Student: The target is a GreA/GreB family elongation factor from Gammaproteobacteria.

Target sequence: MPTLNIIADTPADQERVFFSAWVLLENDKGEELLYRIMGADEFEMDKRYISLDSPLAQALLKKTFADQVQIRNEFQEIQYTVVDIQYGTEFIAD

Starting nanobody, numbered sequentially: QVQLVESGGGLVQAGGSLRLSCAASGSIESIRYEGWYRQAPGKQRELVAAIQKNGGAHYADSVKGRFTLSRDNAKNTVYLQMNSLKPEDTAVYYCNVYRRHNYWGQGTQVTVSS

Structure prediction before any mutation:
């Protein structure tokens, strides 16, 4: 349907990164990386799980699509862009 | 393959308005989000506004209330209406589409003079 729509700022909380979210990221080298934010007791169950306490997970909290985060260490700074966020037991790739 | 054609940049006095356009073509069926980023000299590229395929919109705090993102689905074109422009809005503005990869327009210069 052809329409010109004016888009209001209406983000829902379910469109933001919280505990248990699957988060698809793209780093500044163009690589897609898929993580799930889990607790300390759970992150060892899957190599894609990252701890809520990790620097990356903390930077991602409350972010939504197209948001960028930067993780700096003593050697480099890596920028990530949030590409997709899903909740559930598995991530559904398109 | 996604191709992006940007237009609408230019020089404008503070308080003025511009409208940027970004027409997308190619394999656009599964776009996850699309929008605009900007980069001023010596700064990192920053998000200005983006819209998710399912209609949610996200604006940088610095442009809320002044910029409006809209989409014409028939033309596969996204517009950025920029009102009440300030000198700090001066930057190269890049149209962006995410579909499996990021696709970027060539950039269009926006210069806001005091």
């Amino acid at each position: 349907m052809p329409t010109l729509n004016i888009i209001a700022d209406t983000p829902a909380d379910q469109e933001r990164v919280f505990f248990s979210a699957w988060v698809l990221l793209e780093n500044d080298k163009g690589e897609e990386l898929l993580y799930r934010i889990m607790g300390a007791d759970e992150f060892e169950m899957d190599k894609r799980y990252i701890s809520l306490d990790s620097p990356l997970a903390q930077a991602l909290l409350k972010k939504t699509f197209a948001d960028q985060v930067q993780i700096r260490n003593e050697f480099q700074e890596i920028q990530y862009t949030v590409v997709d966020i899903q909740y559930g037991t598995e991530f559904i790739a398109d | 393959q996604v191709q992006l054609v940007e237009s609408g940049g230019g020089l404008v006095q503070a308080g003025g308005s511009l409208r940027l356009s970004c027409a997308a073509s190619g394999s656009i069926e599964s776009i996850r989000y699309e929008g605009w980023y900007r980069q001023a000299p010596g700064k990192q590229r920053e998000l200005v506004a983006a819209i998710q395929k399912n209609g949610g919109a996200h604006y940088a705090d610095s442009v809320k209330g002044r910029f409006t993102l809209s989409r014409d689905n028939a033309k596969n074109t996204v517009y950025l209406q920029m009102n009440s422009l300030k000198p700090e809005d001066t930057a190269v503005y890049y149209c962006n589409v995410y579909r499996r990869h990021n696709y970027w327009g060539q950039g269009t210069q926006v210069t806001v003079s005091s």

Tutor: Every structure and binding effect here is a prediction, and none has been measured.

Student: What does R32K, in the binder's CDR1, do?

Tutor: It is predicted to improve binding. R32 forms salt bridges with the target's D84 and D94. Lysine keeps both and also rests against target V83, so its slimmer tip may fit better while supplying the same charge. This design becomes the incumbent, the best so far, on which the next change is made.

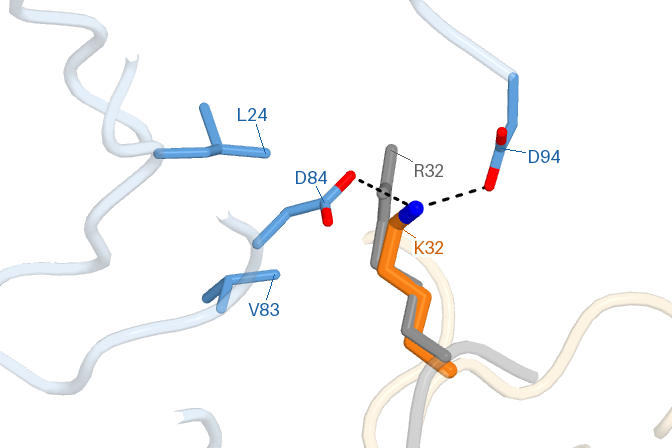
R32K beside target V83, D84 and D94, with the old side chain gray, the new one orange and target residues blue. Dashes in these pictures mark polar contacts in a single prediction; the text counts only contacts that most of the models share.

Student: And Y33P, next door?

Tutor: Predicted binding is sharply reduced, and the model cannot place the binder reliably. Y33 lies against a hydrophobic patch formed by target F65, A66 and V83. Proline probably covers too little of it and may distort the backbone. Y33 stays.

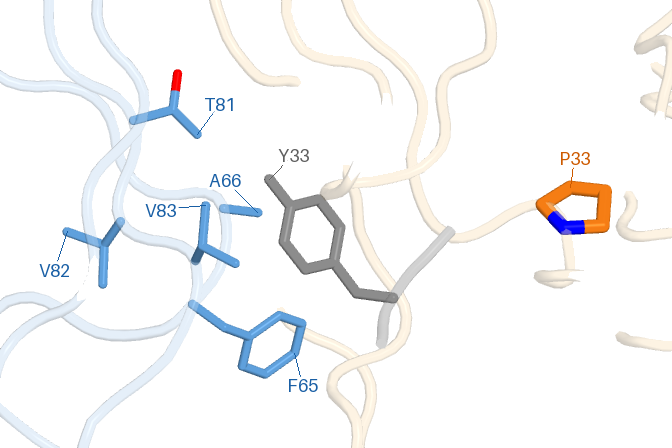
Y33P on the incumbent's pose, near target F65, A66 and V83.

Student: Suppose one step combines Y33H, A50G in CDR2 and N102G in CDR3.

Tutor: That variant is far less likely to bind, by the model, and has no dependable pose. The changes shrink the ring on the hydrophobic patch, remove the methyl touching target F65, and delete a side chain that hydrogen-bonds to target E26. Any could matter, and none is kept.

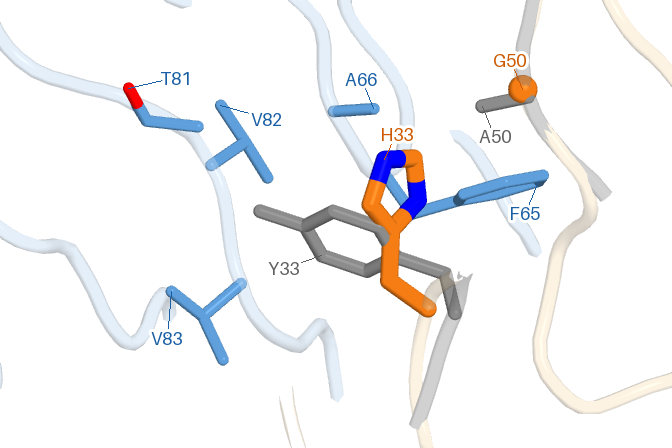
Y33H and A50G on the incumbent's pose, near target F65, A66 and V83.

Student: What about N102L alone?

Tutor: It is predicted to boost binding. Leucine gives up asparagine's side-chain hydrogen bond to target E26, keeps the backbone one, and packs against E26, T81 and V83. Covering that strand surface seems worth more than the polar contact. Elsewhere, the binder's framework R45 gains a salt bridge to target D28 and a backbone hydrogen bond with Q79, while binder K32 loses D84 and V83. L102 joins K32 in the incumbent.

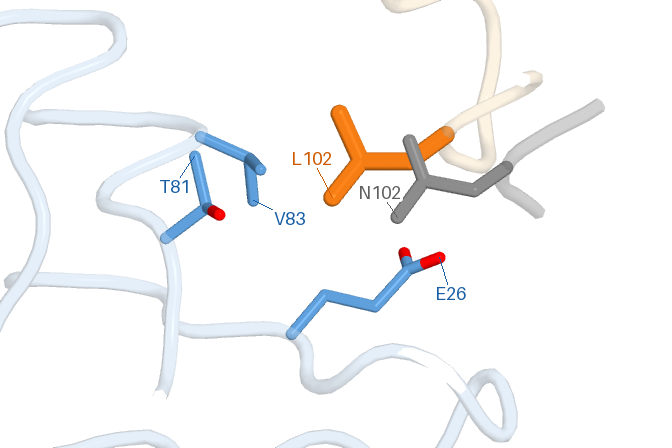
N102L beside target E26, T81 and V83.

Student: How does Y33D fare?

Tutor: It is predicted to impair binding severely, leaving no trustworthy pose. In the incumbent, Y33 covers the hydrophobic patch and also hydrogen-bonds to the backbone of target V82. Aspartate is short and charged, and burying it there would presumably be costly. The change is dropped.

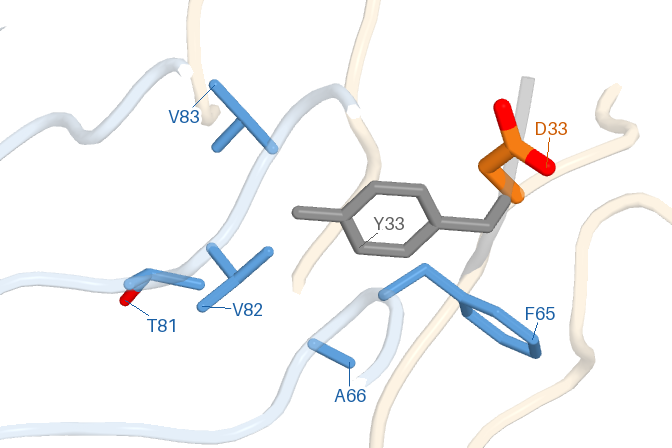
Y33D on the incumbent's pose, near target F65, A66, V82 and V83.

Student: And I28T, also in CDR1?

Tutor: Predicted binding is essentially unchanged. Neither isoleucine nor threonine makes a lasting contact with the target, which may explain the tolerance. The incumbent keeps I28.

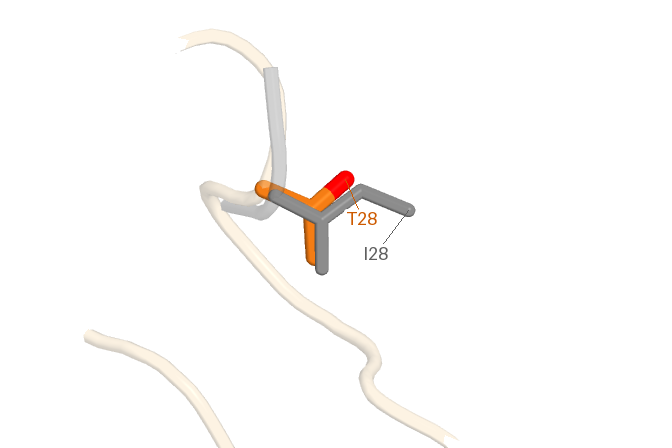
I28T, with no target residue close enough to be drawn.

Student: What happens with A50P?

Tutor: The model makes binding much less likely and finds no convincing placement. A50 tucks its methyl against target F65. Proline is nonpolar too, but it lacks a backbone NH and may disturb the binder's strand here. Alanine remains.

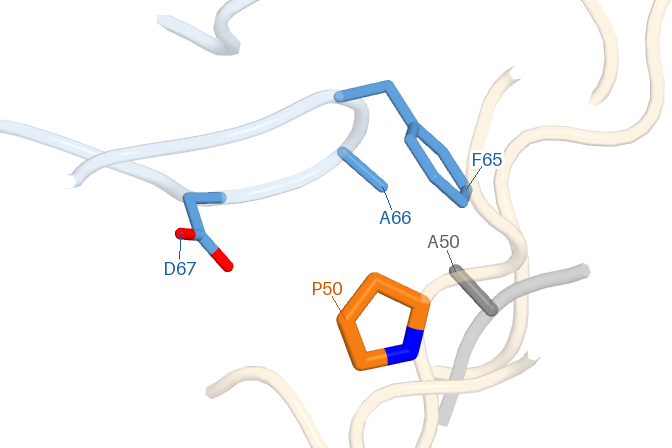
A50P on the incumbent's pose, near target F65, A66 and D67.

Student: Take Y98I, R100G and L102K together, all in CDR3.

Tutor: They are predicted to diminish binding greatly, and the pose becomes uncertain. Y98 and L102 both lean on target V83, so this removes a ring and introduces a charge at the same nonpolar spot. R100 only grazes target E26, E32 and D94. The changes cannot be judged separately here, and the set is discarded.

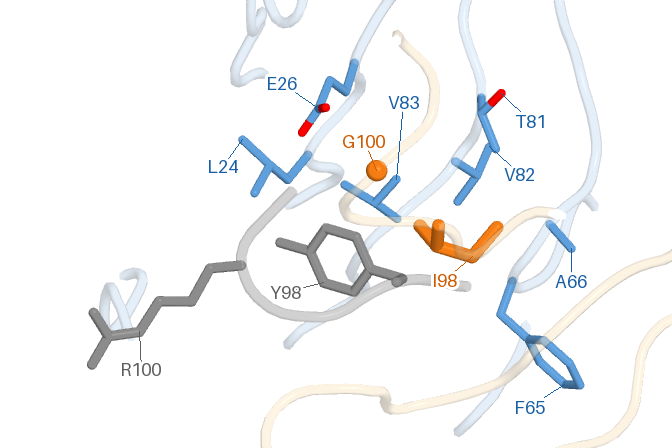
Y98I and R100G on the incumbent's pose, near target L24, E26 and V83.

Student: What does L102Y do?

Tutor: Predicted binding is heavily reduced. Yet tyrosine keeps leucine's contacts with target E26, T81 and V83 and adds a hydrogen bond to the V82 backbone. Binder Y98 gains a hydrogen bond to target E32, while binder R45 loses its salt bridge to D28. The larger ring may shift the binder, but these contacts do not explain so large a drop. Leucine stays.

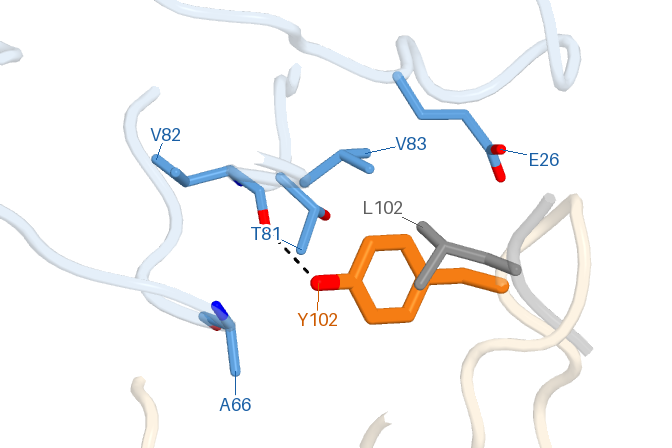
L102Y beside target E26, T81, V82 and V83.

Student: How about Y33K and L102F with N54E, in CDR2?

Tutor: The combination is predicted to impair binding badly, with no reliable pose. Lysine brings a charge to the hydrophobic patch, and phenylalanine adds bulk where leucine fits. N54 just brushes target E15, which could repel a glutamate. All are plausible causes, and the incumbent stands.

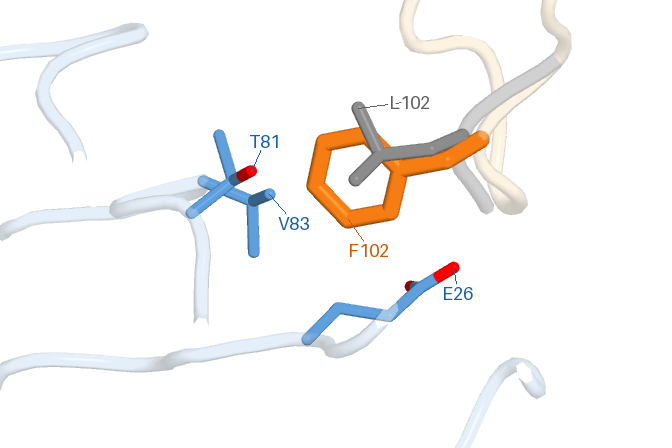
L102F on the incumbent's pose, near target E26, T81 and V83.

Student: And K32Y?

Tutor: By the model, it is much less likely to bind. The incumbent's K32 forms a salt bridge with target D94. Tyrosine instead lies against D84 and hydrogen-bonds to the D94 backbone, while binder H58 loses a hydrogen bond to target D67. This acidic corner appears to prefer a positive charge, so K32 is retained.

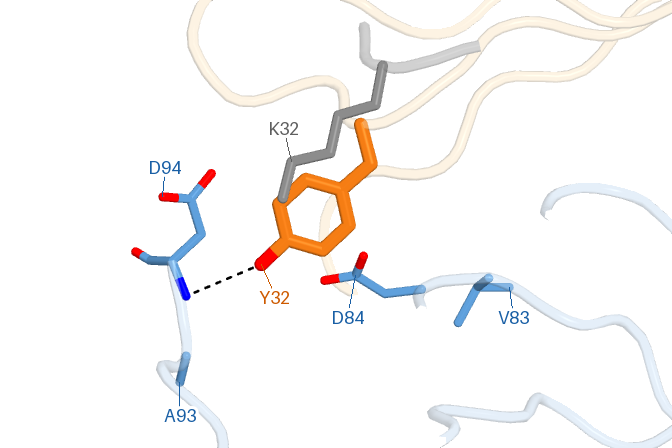
K32Y beside target V83, D84 and D94.

Student: What about Y98L by itself?

Tutor: It is predicted to diminish binding steeply, and no firm pose emerges. Y98 rests on target V83. Leucine is also hydrophobic, so the tyrosine's flat shape or reach probably matters. It is not adopted.

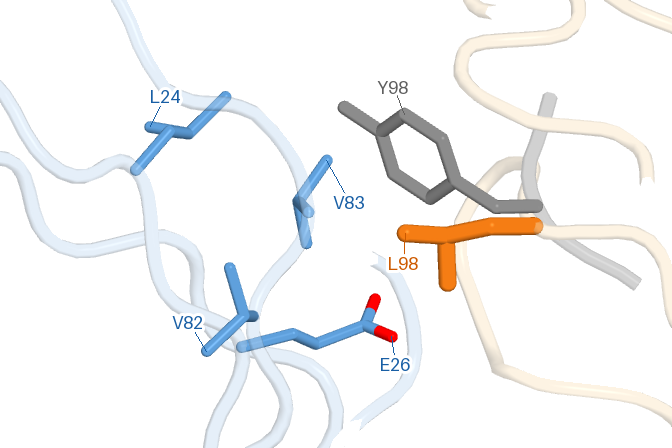
Y98L on the incumbent's pose, near target L24, E26 and V83.

Student: How does Q52V, in CDR2, turn out?

Tutor: Predicted binding is reduced. Valine touches target F65, as glutamine does, and adds P11. However, binder A50 and H58 lose their contacts with F65, while binder K53 moves against it and N54 meets target E15. The short, branched side chain may reseat CDR2 less favorably. The incumbent keeps Q52.

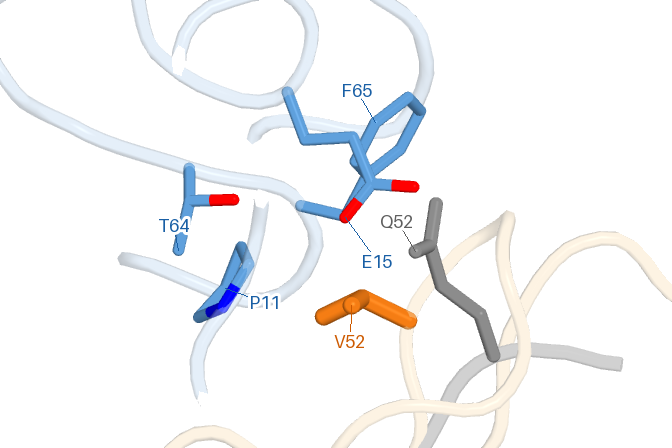
Q52V near target P11, E15 and F65, with the old binder laid onto the new pose.

Student: And Y98Q?

Tutor: This change is predicted to impair binding strongly. Glutamine still touches target V83 and adds a hydrogen bond to its backbone. Binder K32 regains D84, but the framework loses the links from Q44 to target Q70 and from R45 to target D28. Taken with leucine's result, this suggests the ring helps hold the binder in position. Y98 stays.

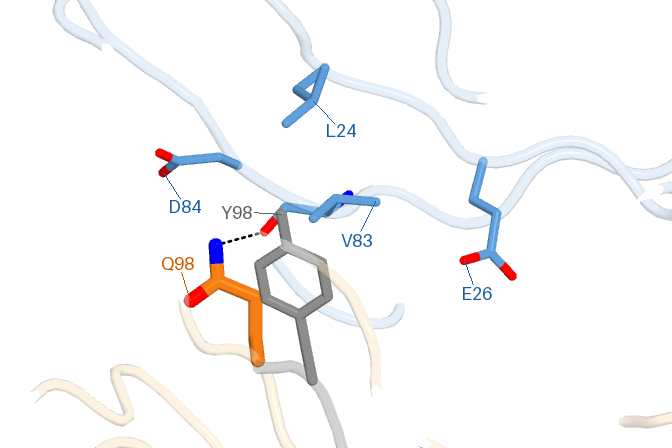
Y98Q beside target L24, E26, V83 and D84.

Student: What if Y33W, Q52R and R100G come together?

Tutor: That design is more likely to bind, by the model. Tryptophan covers target F65, A66 and V83 as tyrosine does, extends to T81, and hydrogen-bonds to the backbone of V83 rather than V82. R52 keeps glutamine's contact with F65 and adds a salt bridge to target E15. Position 100 has little contact before or after. Broader packing and a new charge pair are both reasonable explanations, though no change is tested alone. All three enter the incumbent.

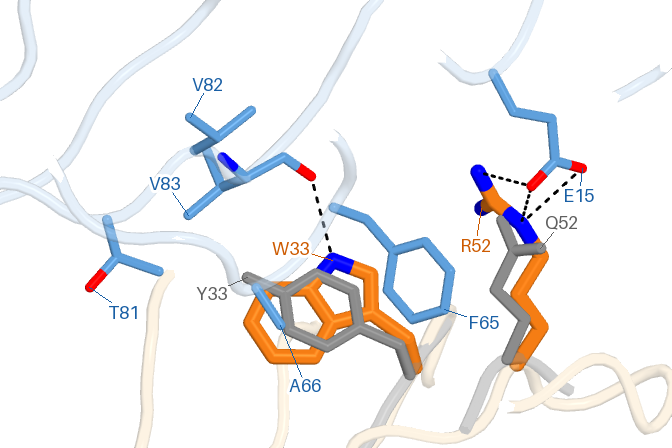
Y33W and Q52R beside target E15, F65, A66, T81 and V83.

Student: What about K32T and G100Y with H58F, in CDR2?

Tutor: Predicted binding is greatly reduced. K32 pairs with both target D84 and D94 in this incumbent, whereas threonine holds no steady contact. H58 lies against target T64 and F65 and hydrogen-bonds to the F65 backbone. Phenylalanine keeps T64 and touches R16, but loses F65 and that bond. Y100, like glycine, hardly reaches the target. The lost polar contacts may share the blame, and the set is rejected.

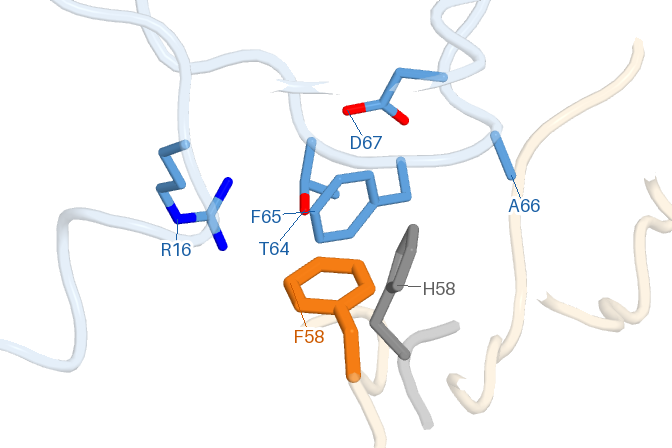
H58F beside target R16, T64 and F65.

Student: Which design comes out best overall?

Tutor: The one carrying R32K, Y33W, Q52R, R100G and N102L. Its predicted binding is much improved over the start, and its interface is modelled with confidence.

Final sequence: QVQLVESGGGLVQAGGSLRLSCAASGSIESIKWEGWYRQAPGKQRELVAAIRKNGGAHYADSVKGRFTLSRDNAKNTVYLQMNSLKPEDTAVYYCNVYRGHLYWGQGTQVTVSS

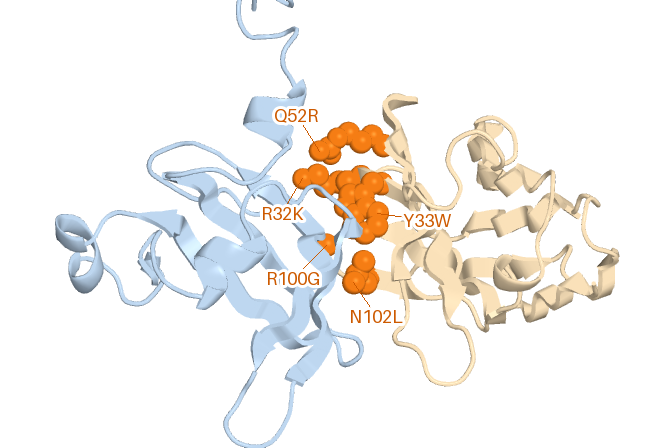
The final complex, with the target pale blue, the binder pale orange and side chains that differ from the start as orange spheres.

Student: So what does this target want from a binder?

Tutor: The predictions favor covering its hydrophobic surface at F65, A66 and V83 with a large aromatic at binder position 33, tyrosine at 98, leucine at 102 and a small alanine at 50. Around that, they favor positive side chains facing the target's acids: K32 by D84 and D94, R45 by D28 and, as part of a combined step, R52 by E15. Binder H58 hydrogen-bonds to the target's F65 backbone, and framework Y37, Q44 and L47 hold the stretch from A66 to Q70.

They disfavor proline at 33 or 50, aspartate at 33, tyrosine at 32 or 102, valine at 52, and leucine or glutamine at 98. An extra hydrogen bond does not appear to make up for a poorly suited shape or a lost charge.